The target is limonene-1,2-epoxide hydrolase from Pseudonocardiaceae.

Target sequence: MARQFGLLHRLYTECEVEITNIATNGEVVLTERFDVIRRGNWSARFWVCGTFVVRGGRVVLWRDYYDQAAFLGSCLAGVGRVAVAGVRGKR

Starting nanobody, numbered sequentially along the chain: EVQLVESGGGLVQPGGSLRLSCAASDYLSSFLLMGWYRQAPGKGREFVAAILLNGDTDYADSVKGRFTISRDNSKNTVYLQMNSLRAEDTAVYYCAAERLRGGLYSYWGQGTQVTVSS

Folding the sequences together gives this model.
Amino acid sequence: MARQFGLLHRLYTECEVEITNIATNGEVVLTERFDVIRRGNWSARFWVCGTFVVRGGRVVLWRDYYDQAAFLGSCLAGVGRVAVAGVRGKR
Amino acid sequence: EVQLVESGGGLVQPGGSLRLSCAASDYLSSFLLMGWYRQAPGKGREFVAAILLNGDTDYADSVKGRFTISRDNSKNTVYLQMNSLRAEDTAVYYCAAERLRGGLYSYWGQGTQVTVSS
Repeated sequence: MARQFGLLHRLYTECEVEITNIATNGEVVLTERFDVIRRGNWSARFWVCGTFVVRGGRVVLWRDYYDQAAFLGSCLAGVGRVAVAGVRGKR
Repeated sequence: EVQLVESGGGLVQPGGSLRLSCAASDYLSSFLLMGWYRQAPGKGREFVAAILLNGDTDYADSVKGRFTISRDNSKNTVYLQMNSLRAEDTAVYYCAAERLRGGLYSYWGQGTQVTVSS
């Protein structure tokens, strides 16, 4: 599964990364993390496994894997939270 | 946004030592890796040393055994201890960092001059 750069970037204005595990094997760096994307009051948090190759202090290859259904579910949950907050504020 | 500020450069005799510091404007834990590069006059920028988020380090062959990269997370600072300095280590030394933030972002300091001369 490949990372979608251009379209995903348009969904959010901020991204935070919470690396929960990191391990190395030679030049290969394996990460387990949660990425949190935000736009205004909307947010989505999803689980990601990423593989990196690091040479000469720089990432030369980067490949992320995440479940697209779980990602979509997280995005929809974020929409629901904004909708609920709006209803509570309009009483 | 992210600022990296190097310090500790100077003039030193061959065989001497210097410690470079790189103060970051954000927590070190927000960077996947940080490192040091150097550029001598008329040459390209070359890798010196790097430290990964988990603490693993890597060094250019030319500095192994002489240079040590380290960090102090409480001070948001990465260090380069340079021992047994040689004339060929003369260069501007740059701190750099890479961060995951929906993409891969690189940040660079302004550089600090190291001169090894008798």

All structures and binding outcomes here are predictions from modeled interfaces, not measurements.

## Trial 1: L32F, E98Y, G102R

Together, L32F, E98Y and G102R were predicted to be harmless, and the starting design remained the template. Phe32 reached target Ile19, Ile22 and Val29 as well as Phe52, and Arg102 hydrogen-bonded to target His9 and Tyr12. Tyr98 gave up the glutamate's salt bridge to target Arg58, lying against Val54, Gly57 and Val59 instead. The pose shifted and binder Leu33 lost its contacts, so gains and losses may have canceled.

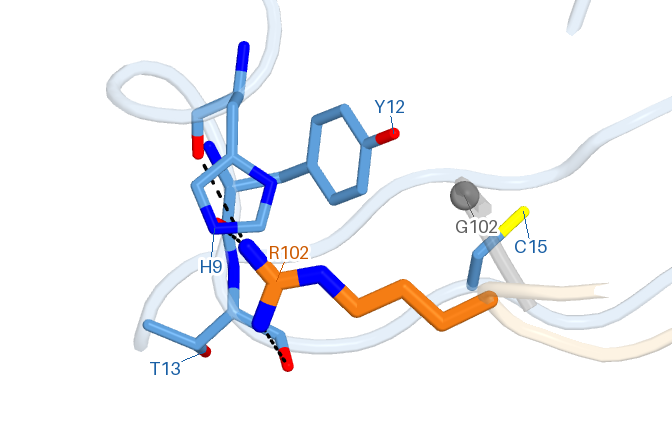
G102R near target His9, Tyr12, Thr13 and Cys15, with the old residue gray, the new one orange and the target blue. Each close-up shows one of several predicted models, with close polar atoms joined by dashes; only those that persist from model to model count as bonds in the text.

## Trial 2: A50T, R101G, Y105I

The variant with A50T, R101G and Y105I ranked higher and became the template. In CDR2, Thr50 settled against target Gly57, which alanine had only grazed. Position 101 still just brushed the target, and 105 stayed clear of it. Binder Tyr37 and Glu98 each lost a hydrogen bond, so the contacts explain the gain poorly, and no single substitution can take credit.

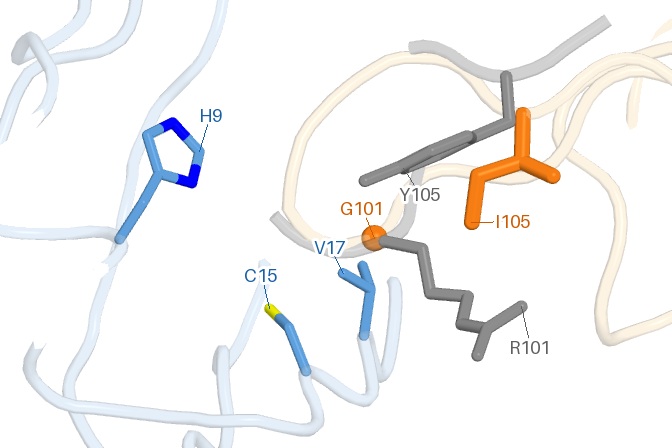
R101G and Y105I, with target His9, Cys15 and Val17.

## Trial 3: L33S

L33S was predicted to be very harmful and was dropped. Leu33, in CDR1, had rested against target Val54; with serine, the binder could not be placed reliably. A small polar side chain probably cannot replace that hydrophobic contact, and the leucine may also support the binder's own loops.

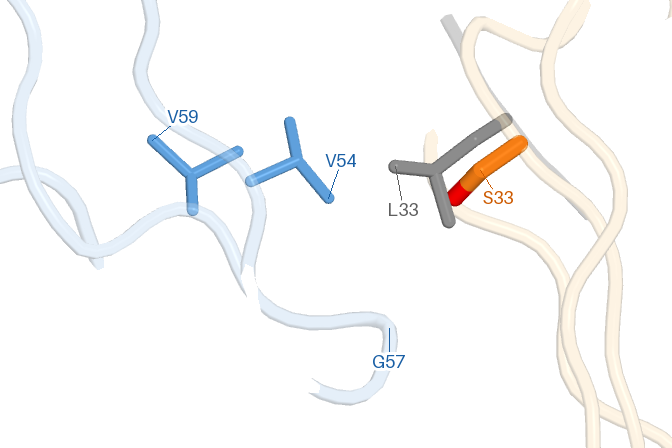
L33S, with target Val54, Gly57 and Val59.

## Trial 4: L33V, G102L, L104F

Combining L33V, G102L and L104F ranked far lower than the template. Leu33 had touched target Val54, Leu104 had covered Val59 and Trp62, and Gly102 had skimmed the surface around His9. The variant had no dependable pose, leaving the cause unresolved, although shortening residue 33 again is a plausible contributor.

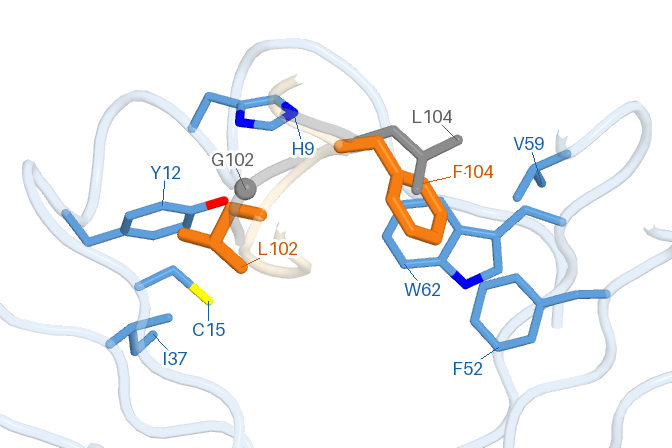
G102L and L104F laid onto the template's pose, near target His9, Tyr12, Val59 and Trp62.

## Trial 5: N54S, L100E, L104P

N54S, L100E and L104P together were predicted to destabilize the complex severely, and were discarded. Asn54 had touched target Ile22, while the two CDR3 leucines had covered Val17, Arg33, Phe52, Val59 and Trp62. No convincing binding mode emerged. Burying glutamate on this largely hydrophobic patch would probably be costly despite the nearby arginine, and proline could distort the loop.

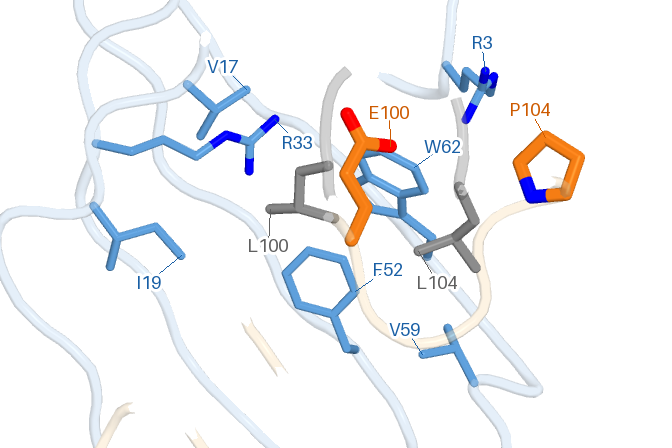
L100E and L104P laid onto the template's pose, near target Val17, Arg33, Phe52, Val59 and Trp62.

## Trial 6: L32I

With L32I the design ranked lower, so leucine stayed. Ile32 kept target Phe52 and added Ile19 and Ile22, but neighboring Leu33 lost its contact with target Val54. Branching close to the backbone may have disturbed CDR1. Touching more residues did not, by itself, make a better fit.

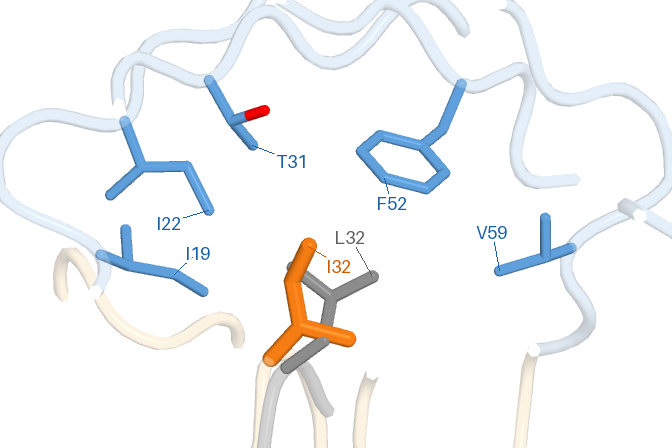
L32I among target Ile19, Ile22, Thr31, Phe52 and Val59.

## Trial 7: E98P

E98P was predicted to be harmful and was not kept. Pro98 sat against target Val59, which Glu98 only grazed in this template, so the contacts do not explain the loss. Proline lacks a backbone NH and restricts the chain, which may suit the base of CDR3 poorly.

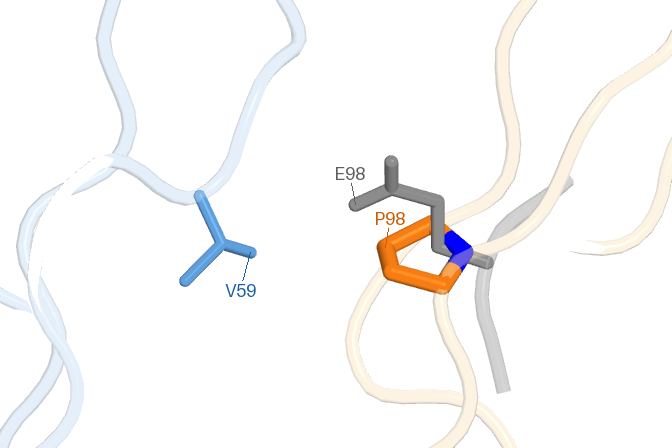
E98P beside target Val59.

## Trial 8: L53A

L53A left the ranking about level, and the template kept its leucine. Leu53 had leaned on target Ile19, whereas Ala53 met Ile22. A small nonpolar group therefore seemed sufficient at this CDR2 position.

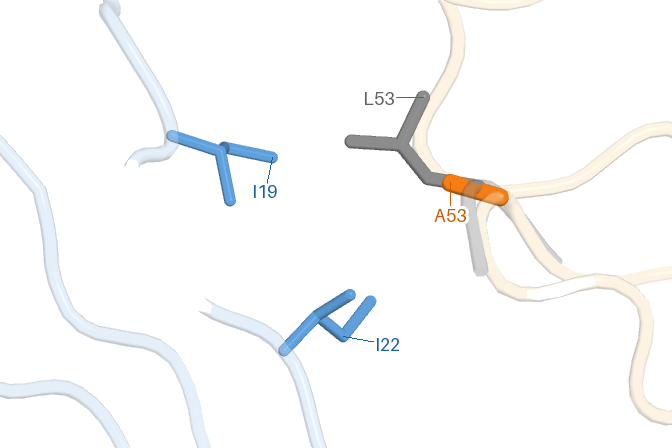
L53A, with target Ile19 and Ile22.

## Trial 9: D56Y, G103D, L104F

The set D56Y, G103D and L104F was predicted to destabilize the complex and was set aside. Tyr56 lay against target Thr24 but lost the aspartate's hydrogen bond. Asp103 gained one to target Gln4, and Phe104 covered Val59 and Trp62 as leucine had. The lost bond, reduced loop flexibility or the bulkier ring could each have been responsible.

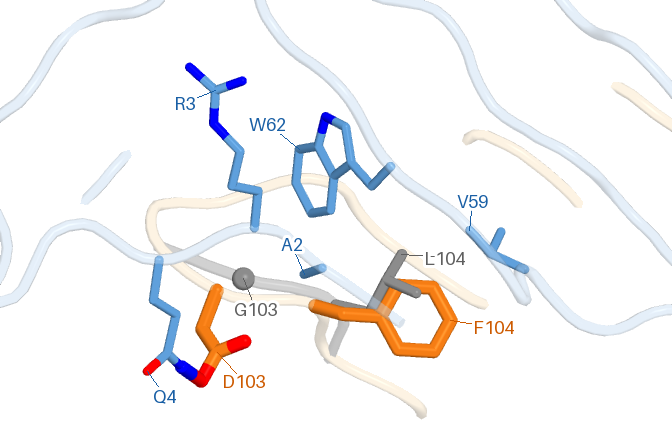
L104F and G103D, with target Arg3, Gln4, Val59 and Trp62.

## Trial 10: G102R

On its own, G102R was predicted to be helpful, and it joined the template. Glycine had hardly reached the target. Arginine hydrogen-bonded to the backbone of target His9 and Tyr12 and lay along Tyr12 and Thr13. Its long side chain, tipped with hydrogen-bond donors, probably suits the exposed carbonyls where this helix ends.

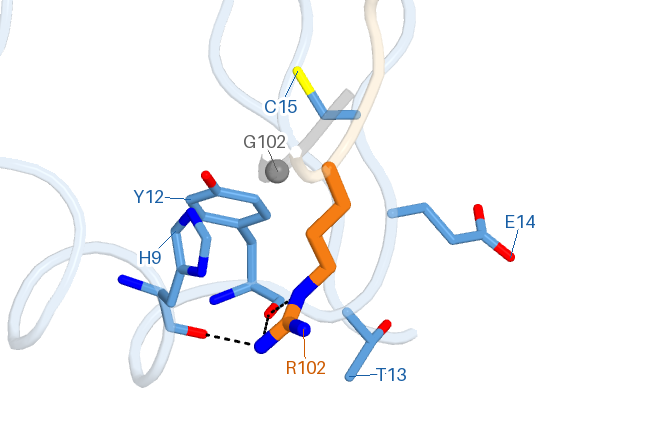
G102R beside target His9, Tyr12, Thr13, Glu14 and Cys15.

## Trial 11: D56S

D56S was predicted to be harmless, and Asp56 was retained. Serine preserved the hydrogen bond to target Thr24, suggesting that a small polar group serves here without needing a negative charge.

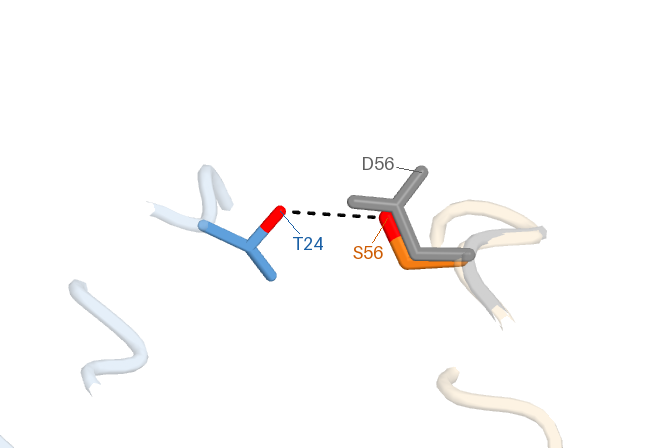
D56S beside target Thr24.

## Trial 12: L53K

L53K ranked far below the template and was rejected. The contact with target Ile19 disappeared, Lys53 found no lasting partner, and the pose moved. Since alanine had been tolerated, the likely problem was bringing a long, charged side chain to a hydrophobic surface, rather than losing leucine's bulk.

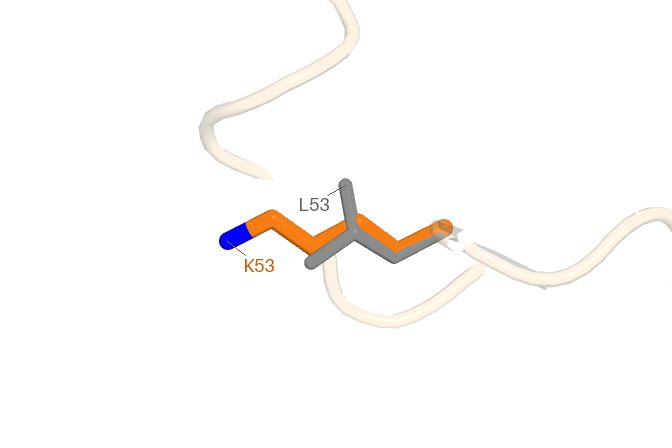
L53K with the old binder laid onto the new pose, where no target residue is close enough to be drawn.

## Trial 13: L32F

L32F alone was predicted to stabilize the complex and was carried forward. Leucine had touched only target Phe52, while phenylalanine also reached Ile22, Val29 and Val59. The flat ring probably filled this hydrophobic surface better than either leucine or isoleucine. L32F and G102R had now each been favorable singly, hinting that E98Y offset them in trial 1, although that template was different.

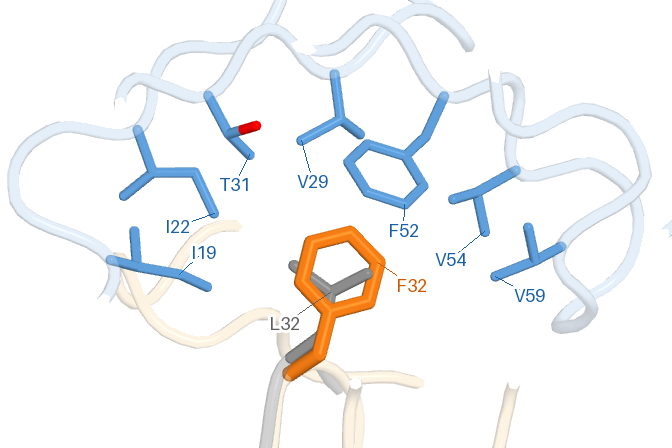
L32F among target Ile19, Ile22, Val29, Phe52 and Val59.

## Trial 14: N54S, D56S, D58E

N54S, D56S and D58E together ranked about the same as the template, which was unchanged. The hydrogen bond to target Thr24 passed from binder position 56 to Ser54. Glu58 bonded to the backbone of target Gly56 and Gly57, which Asp58 had not reached, while binder Leu52 gained target Val54 and Tyr37 lost its close contact with Gly57. Exposed hydrogen bonds compete with water, which may explain the lack of net benefit.

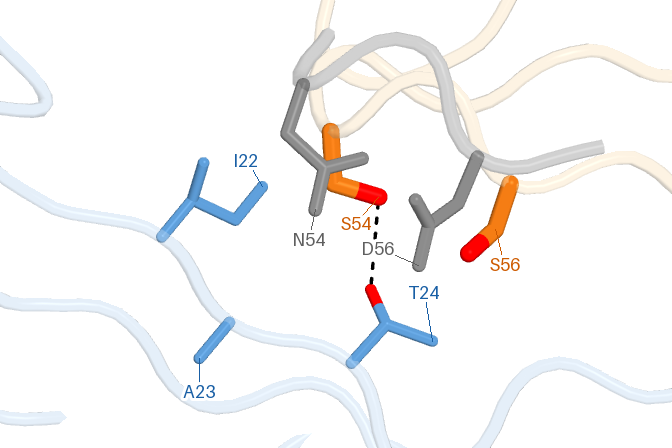
N54S and D56S, with target Ile22, Ala23 and Thr24.

## Trial 15: L52I

The substitution L52I was predicted to be harmless but was not adopted. Both side chains rested on target Val29, so this spot appeared to accept either shape of a medium-sized hydrophobic residue.

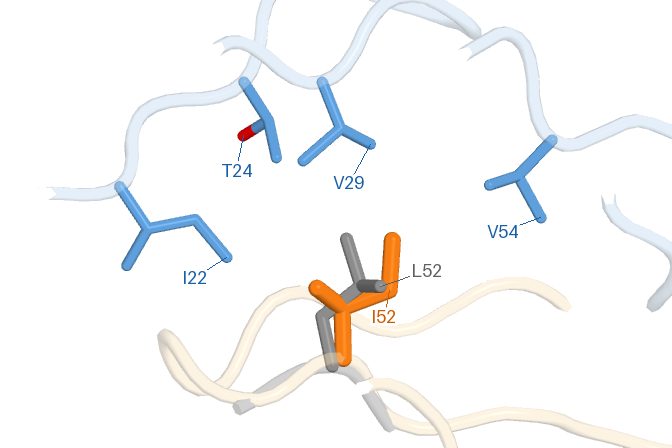
L52I near target Ile22, Thr24, Val29 and Val54.

## Trial 16: F32I, T50A, R102G

Taken together, F32I, T50A and R102G were predicted to be very harmful, and the template stood. They removed the ring against target Phe52 and its neighbors, the threonine against Gly57, and the arginine bonded to His9 and Tyr12. The variant could not be positioned with confidence. This agreed with the single substitutions at 32 and 102, but left the share of Thr50 unknown.

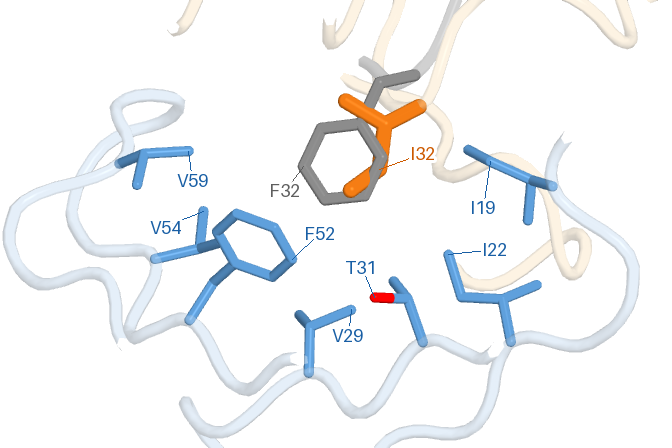
F32I among target Ile22, Val29, Phe52 and Val59.

## Trial 17: N54S

By itself, N54S made no clear difference to the ranking, so Asn54 stayed. Serine touched target Ile22 just as asparagine had. This tolerance suggests that the loss in trial 5 came from L100E, L104P or both.

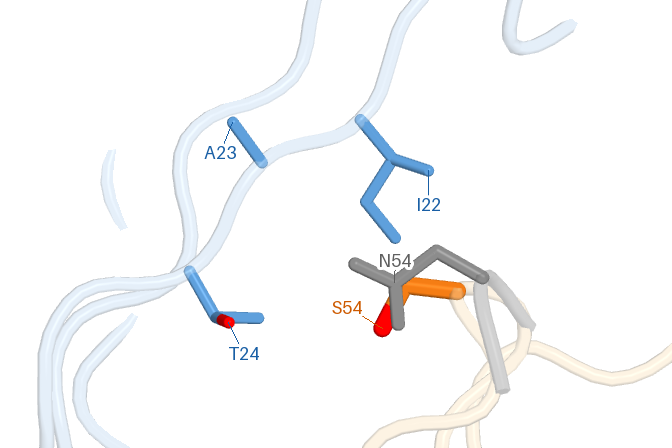
N54S, with target Ile22, Ala23 and Thr24.

## What the target wants from a binder

The best design came from trial 13 and carried L32F, A50T, R101G, G102R and Y105I. It ranked far higher than the start, with a confidently predicted interface.

Its sequence: EVQLVESGGGLVQPGGSLRLSCAASDYLSSFFLMGWYRQAPGKGREFVATILLNGDTDYADSVKGRFTISRDNSKNTVYLQMNSLRAEDTAVYYCAAERLGRGLISYWGQGTQVTVSS

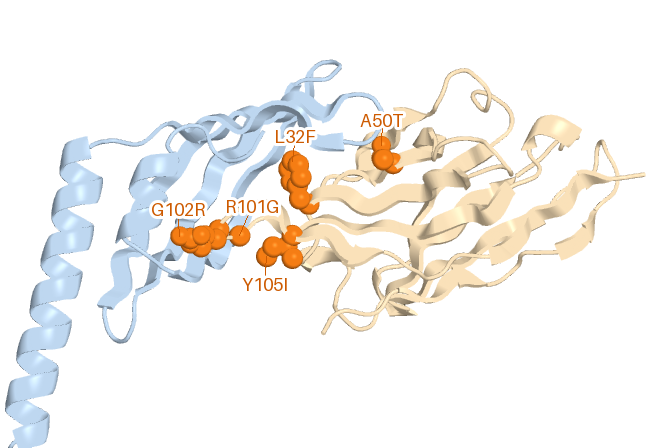
The whole final complex, with the target pale blue, the binder pale orange and side chains that differ from the start as orange spheres.

The predictions favor hydrophobic cover for the target's strands. Binder Phe32 spanned target Ile22, Val29, Phe52 and Val59; Leu100 covered Val17, Ile19, Phe52 and Trp62; and Leu104 met Val59 and Trp62. Binder position 52 accepted leucine or isoleucine, and 53 leucine or alanine. Leu33 appears worth keeping, even though it was not among the final contacts.

Around that core, the models favor arginine at 102 for the backbone of target His9 and Tyr12, and small polar residues at 54 and 56 near Ile22 and Thr24. Binder Tyr37, Phe47 and Thr50 lay against the target's Gly56–Gly57 loop, and the backbone of Gly101 bonded to target Arg3, though none was tested alone.

The predictions argue against serine at 33, lysine at 53, isoleucine at 32 and proline at 98. Less certainly, since they were tried only in combination, they also discourage glutamate at 100 and proline at 104.